# A nanobody against a PIN domain-containing protein

The target was a PIN domain-containing protein from Candidatus Lokiarchaeota archaeon.

Target sequence: MIILDISSAIHILNGNESLKNVIDKFGADKFGITSPTIFELYHGIYKLRYLKRKIPELNFENLLEDLEDFIKQLHVFSLNERAANLGAKIHMELKGKRQEIDVFDCLIAAIIITNGFKQIITRNQKHFEKIKELVLYTF

Starting nanobody, numbered sequentially along the chain: QVQLQESGGGLVQAGGSLRLSCAVSGITVSTAYMYWYRQAPGKQRELVAIITPDGSITYADSAKGRFTISRDNTKNTVYLQMDNLKPEDTAVYYCNALNYDGAYWGQGTQVTVSS

Predicted complex (target, then binder):
Amino acid sequence: MIILDISSAIHILNGNESLKNVIDKFGADKFGITSPTIFELYHGIYKLRYLKRKIPELNFENLLEDLEDFIKQLHVFSLNERAANLGAKIHMELKGKRQEIDVFDCLIAAIIITNGFKQIITRNQKHFEKIKELVLYTF
Amino acid sequence: QVQLQESGGGLVQAGGSLRLSCAVSGITVSTAYMYWYRQAPGKQRELVAIITPDGSITYADSAKGRFTISRDNTKNTVYLQMDNLKPEDTAVYYCNALNYDGAYWGQGTQVTVSS
């Protein structure tokens, strides 16, 4: 199981890489996405609809449909109590070492680890490199 | 940085034709949602046509049968062929691109159809 983060998911969604090519390149049988990444993907679309230049409703619906189809091709891993606890621990341990990373990255890492996985595809390697339980891949 | 540049607008007699172009840089037209919108004086902006990443095309009722959206992926350009133009087609026509990084608009090109 290899997990996509926000940066790798956006790269695929924008057509800079195809999910088929990612499967062929990394040779993994299964790819997943975490609920914090799903939140960030939807959050970006809702920001375009409600805060910025308020895109037309049809444009917004087109992005939503594509995102839903993309997520359907992946295994979804949700934030639970064990992952929330571990994510909080990771965040504070790194902050105590003056190596703080974003809270959502800690939650993504915790979901990966608590599910018994370790492999992540990210374009933001410096976000995850402090978490030694993870094996990082990039495009 | 993303830039959209419309061209091909102008003054045309009713029943005439125009071809609008939208030259795009900074994103790839074949992987974005590409739209034509128009705004007539005193009216709200309205959809004219869509071409999606998978090549599916949708027209507004007012454009169906008269207008054709297309794209040239080698030139990274989207077109709107407008045939049998009517005075009610008079508007500023806008190109719009949409992906997960954002929404991008051109400055528009004026189309004026005289009777």

All structures and effects on binding described here were predicted by computation, not measured in experiments.

## CDR3 and CDR1 against the target helices

The first variant changed the nanobody's Tyr100 to Phe. This CDR3 tyrosine packed against the target's Leu13, Ile45, Leu63 and Leu67 and hydrogen-bonded to the backbone of the last two. The mutation was predicted to be helpful and became part of the baseline. Phenylalanine gave up those two bonds but kept the packing, added contact with target Asp66 and retained a hydrogen bond from its own backbone to target Asn14. Such a nonpolar pocket probably suited a ring with no hydroxyl to bury.

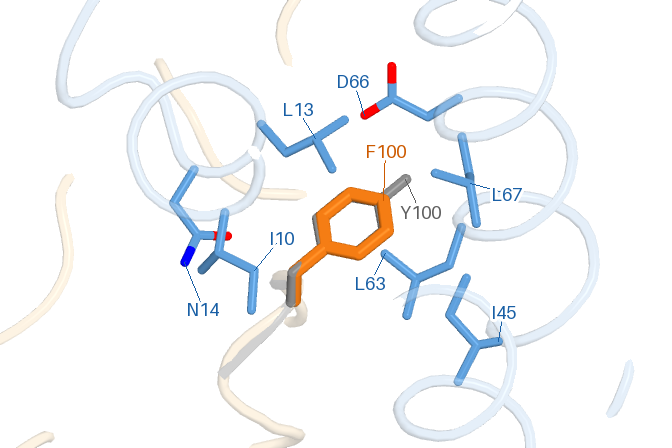
Tyr100 to Phe, with the old side chain gray, the new one orange and target residues, including Leu13, Ile45, Leu63 and Leu67, blue. Only one of the repeated predictions is pictured each time, with dashes for its possible hydrogen bonds; some don't hold up in repeat predictions, and the text doesn't count them.

The same substitution in CDR1, Tyr35 to Phe, altered a residue that lay against target Asn59 and hydrogen-bonded to target Asn62. Here the predicted effect was harmful. The variant could not be placed reliably on the target, so its contacts were unknown, but a hydroxyl facing polar amides was probably worth keeping.

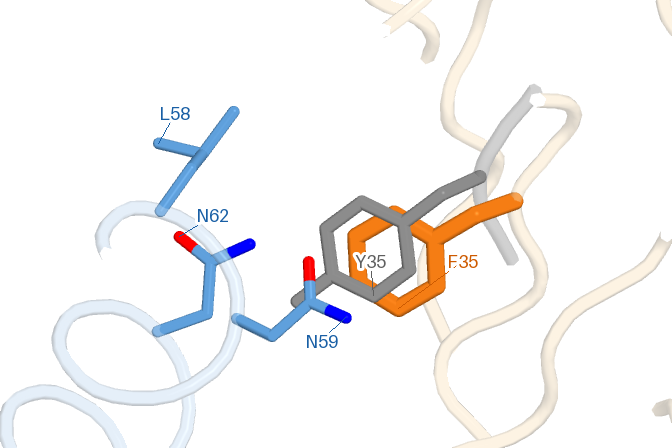
Tyr35 to Phe, beside target Leu58, Asn59 and Asn62.

## The CDR3 loop

The nanobody's Gly102, which only grazed target Leu48, was changed to Tyr. This was predicted to be harmful. The ring made hardly any contact with Leu48 either, while nanobody Thr31 and Tyr33 lost hydrogen bonds to the backbone of target Asn14 and Asn62, respectively. A side chain here may have disturbed how the nanobody sat.

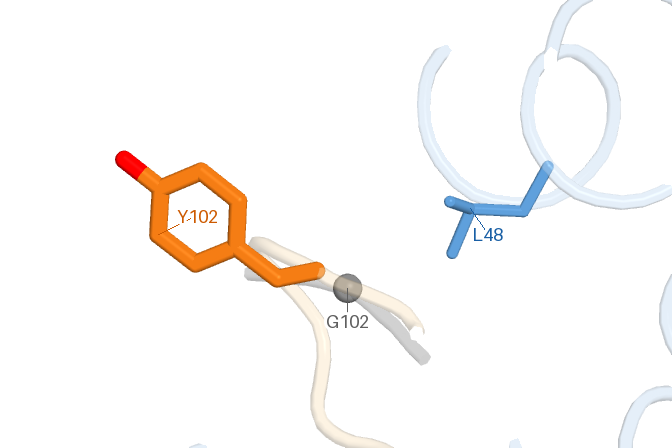
Gly102 to Tyr, near target Leu48.

Asp101 to Ser replaced a nanobody residue that hydrogen-bonded to target Asn14. The mutation was predicted to be harmless but no improvement, and the baseline kept aspartate. Serine also bonded to Asn14, suggesting that the negative charge was dispensable.

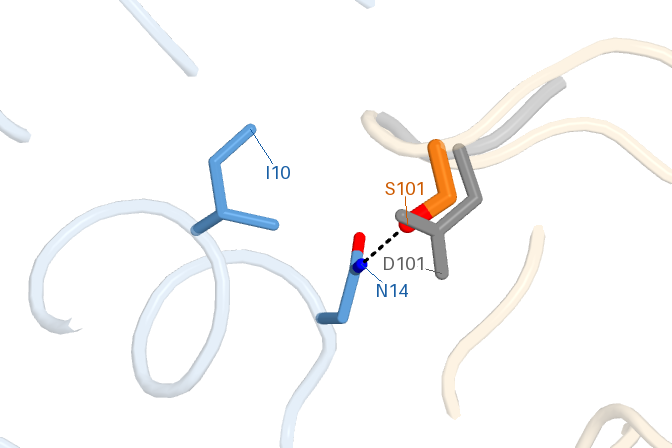
Asp101 to Ser, with target Ile10 and Asn14.

Next came Leu98 to Tyr, at a nanobody position nestled against target Asn59 and Leu63. The prediction was strongly harmful. No trustworthy binding arrangement emerged; the longer, rigid ring may not have fitted the space that leucine occupied.

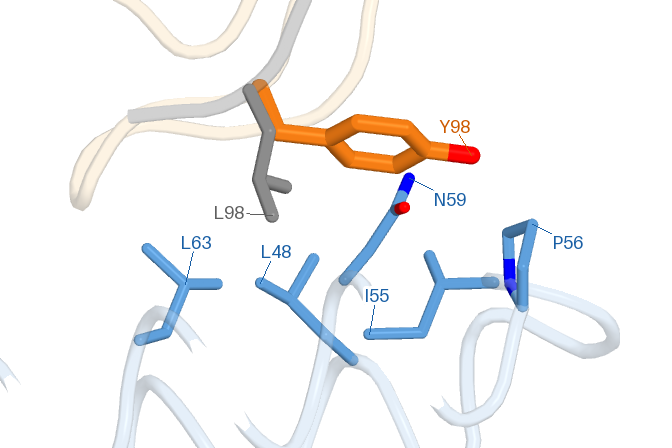
Leu98 to Tyr, among target Leu48, Ile55, Pro56, Asn59 and Leu63.

The neighboring Asn99, which rested against target Asn14, was also changed to Tyr. This too was predicted to be very harmful. The modelled complex was too uncertain to interpret, although crowding by the large ring was one possibility.

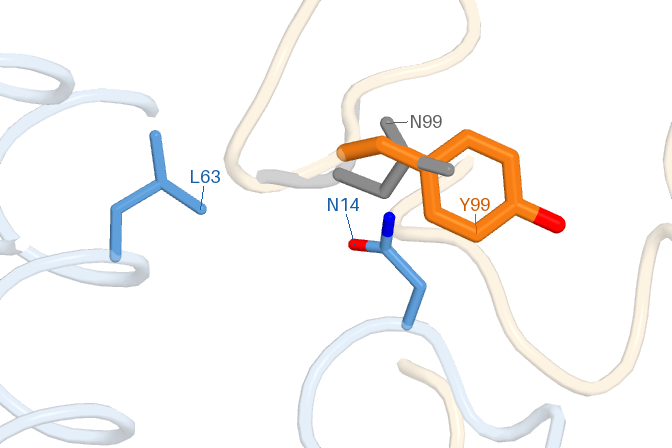
Asn99 to Tyr, with target Asn14 and Leu63.

Asn99 to Leu put a nonpolar side chain of similar size in place of the amide beside target Asn14. It was predicted to be harmful, though less so than tyrosine. Again the placement was unreliable. Bulk alone seemed unlikely to explain both results, so the polarity or backbone preferences of asparagine may have mattered.

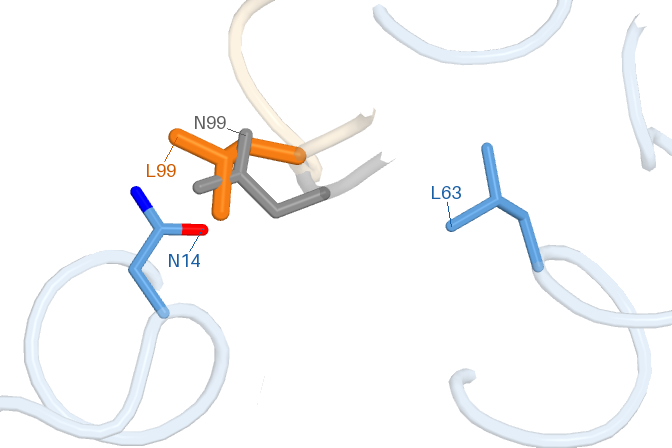
Asn99 to Leu, with target Asn14 and Leu63.

Farther along CDR3, Ala103 to Asp replaced a residue that scarcely reached target Leu48 and Ile55. The mutation was predicted to be very helpful and joined Phe100 in the baseline. Aspartate packed against Ile55 in a target loop and hydrogen-bonded to Asn59, while nanobody Tyr35 gained contact with target Leu58. The carboxylate, a good partner for an amide, probably turned a nearly idle position into an anchor.

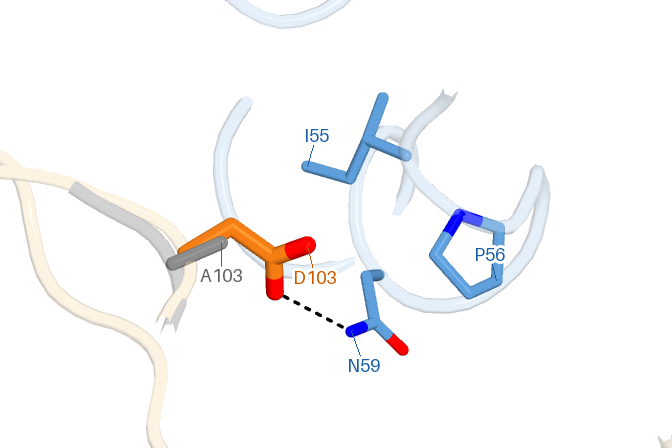
Ala103 to Asp, beside target Ile55, Pro56 and Asn59.

Phe100 to Arg exchanged the nanobody ring lodged among target Leu13, Ile45, Leu63, Asp66 and Leu67 for a flexible, charged chain. A strongly harmful effect was predicted. Arginine kept Leu13 and Ile45, added packing with Asn14 and Leu41 and bonded to the Leu41 backbone, but it left Leu63, Asp66 and Leu67. Nanobody Tyr35 and Asn99 also lost their packing against target Leu58 and Asn14, respectively. One new hydrogen bond probably could not pay for placing a charge in hydrophobic surroundings.

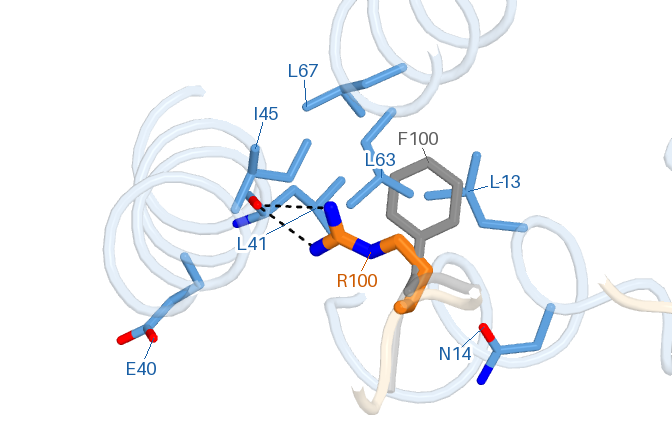
Phe100 to Arg, with target Leu13, Asn14, Glu40, Leu41, Ile45, Leu63 and Leu67.

## CDR1 near target Asp66

The nanobody's Tyr33, which lay against target Asn62 and Asp66 and hydrogen-bonded to the latter, was changed to Arg. Predicted to be helpful, this mutation was carried forward with Phe100 and Asp103. Arginine still packed against Asn62 and formed a salt bridge with Asp66. The pairing of opposite charges apparently outweighed the loss of contact between nanobody Tyr35 and target Leu58.

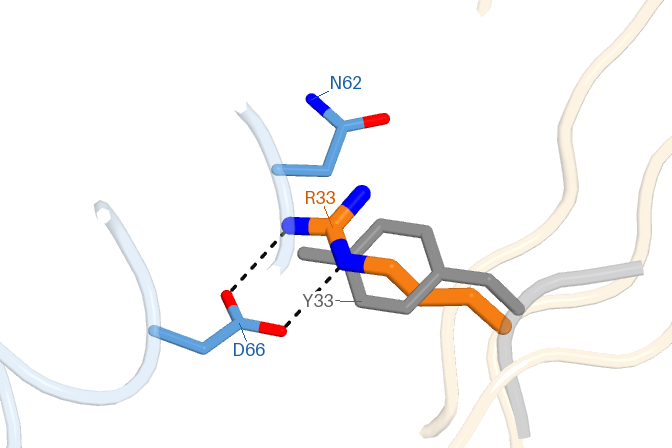
Tyr33 to Arg, facing target Asn62 and Asp66.

## CDR3 near target Leu48 and CDR1 near Asn62

Gly102 to Ser added a small polar side chain where the nanobody just brushed target Leu48. It was predicted to be severely harmful. Serine gained no real contact, and changes appeared elsewhere: nanobody Phe100 picked up target Leu41 but lost Leu63 and Asp66, and framework Tyr37 stopped packing against target Asn59. Glycine permits backbone angles that other residues resist, so replacing it may have reshaped the loop.

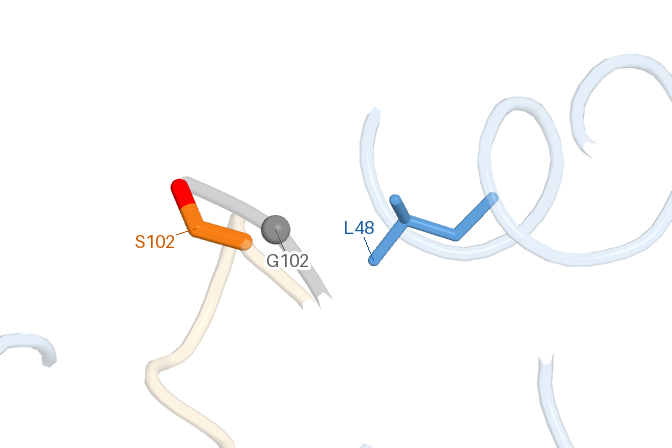
Gly102 to Ser, near target Leu48.

In CDR1, Tyr35 to Leu removed both the ring and the hydroxyl that met target Asn59 and Asn62. The computed effect was very harmful. As with phenylalanine, the binding geometry remained unresolved. Neither replacement could supply the side-chain hydrogen bond, and the heavier penalty for leucine hinted that the ring also contributed.

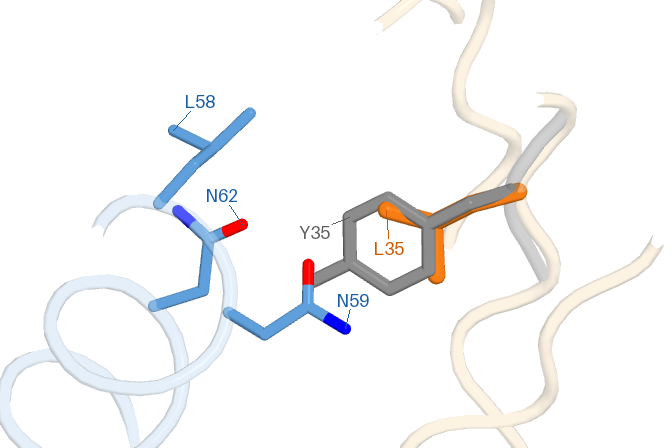
Tyr35 to Leu, laid onto the earlier design's pose beside target Leu58, Asn59 and Asn62.

Gly102 to Ala added only a methyl group at the nanobody's marginal contact with target Leu48. Even this was predicted to be highly harmful. Alanine still hardly touched Leu48, nanobody Phe100 again traded target Leu63 and Asp66 for Leu41, and Thr31 lost its bond to the target Asn14 backbone. All three replacements were consistent with a loop that needed glycine, although the contacts did not explain why tyrosine, tested on an earlier baseline, had cost less.

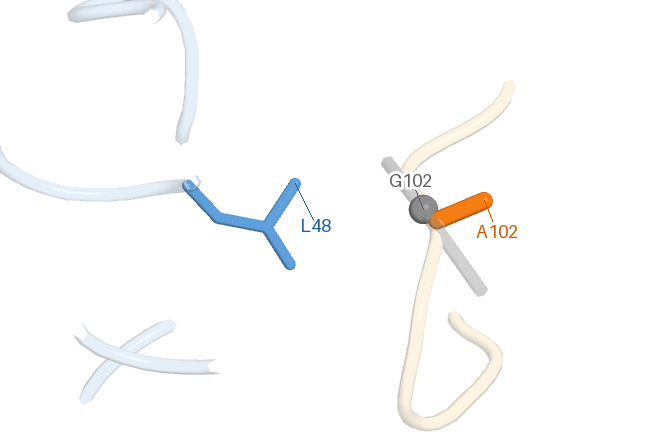
Gly102 to Ala, near target Leu48.

## Target Asp66 and the neighboring pocket

Arg33 to His replaced the nanobody side chain that lay against target Asn62 and paired with Asp66. The change was predicted to be harmful. Histidine packed against both residues, and nanobody Ile50 gained contact with target Leu58, but the salt bridge became an ordinary hydrogen bond. Histidine is mostly uncharged at neutral pH, so, like tyrosine, it probably lacked the electrostatic attraction that arginine offered.

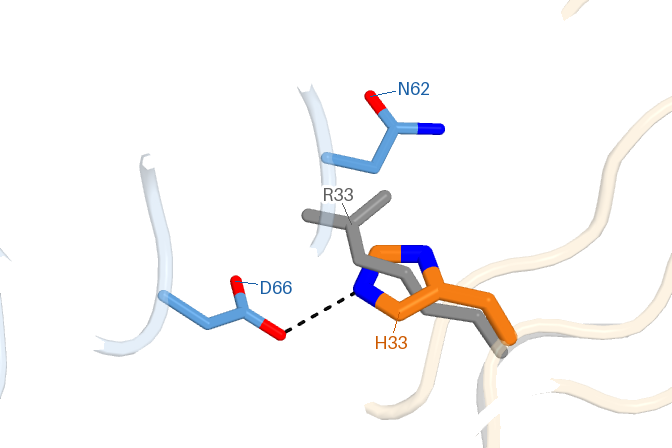
Arg33 to His, facing target Asn62 and Asp66.

Phe100 to Val shortened the nanobody side chain that spanned target Leu13, Ile45, Leu63, Asp66 and Leu67. The prediction marked this as harmful. Valine kept the backbone bond to target Asn14 but packed against Leu13 alone. Being nonpolar was apparently not enough without the size to fill the pocket, though valine cost less than the charged arginine.

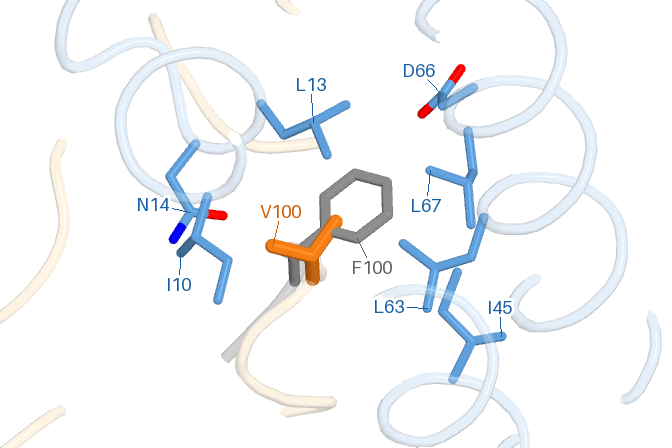
Phe100 to Val, with target residues including Leu13, Asn14, Ile45, Leu63 and Leu67.

## The assembled interface

The best design combined Tyr100 to Phe, Ala103 to Asp and Tyr33 to Arg. It was predicted to be a large improvement on the starting nanobody, and its interface was modelled with confidence.

Final sequence: QVQLQESGGGLVQAGGSLRLSCAVSGITVSTARMYWYRQAPGKQRELVAIITPDGSITYADSAKGRFTISRDNTKNTVYLQMDNLKPEDTAVYYCNALNFDGDYWGQGTQVTVSS

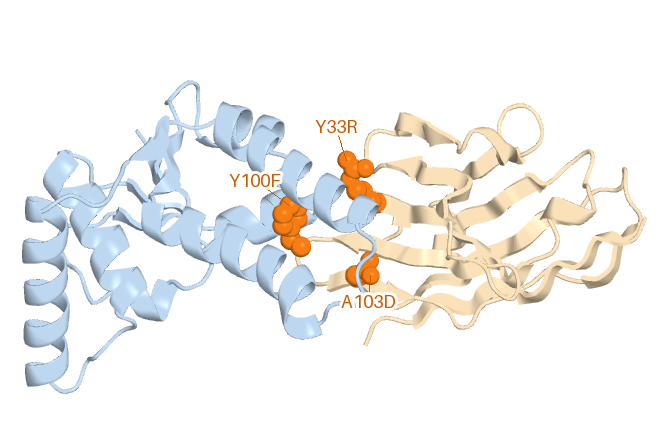
The whole final complex, with the target pale blue, the nanobody pale orange and the side chains that differ from the start as orange spheres.

The predictions favored a large, nonpolar ring at nanobody position 100, filling the pocket formed by target Leu13, Ile45, Leu63 and Leu67. Around it they favored matched polar partners: positively charged Arg33 for target Asp66, the Tyr35 hydroxyl for Asn62, and Asp103 for Asn59. Nanobody Tyr37 and Asn96 also bonded to Asn59, and Thr31 to the Asn14 backbone, but these positions were not varied.

Within CDR3, the predictions favored keeping Leu98, Asn99 and Gly102, while position 101 accepted either aspartate or serine as a partner for target Asn14. They argued against a charged or small residue at 100, bulky rings at 98 or 99, nonpolar replacements at 35 or 99, and adding a side chain at 102, where even a residue with almost no target contact appeared to support the rest of the interface.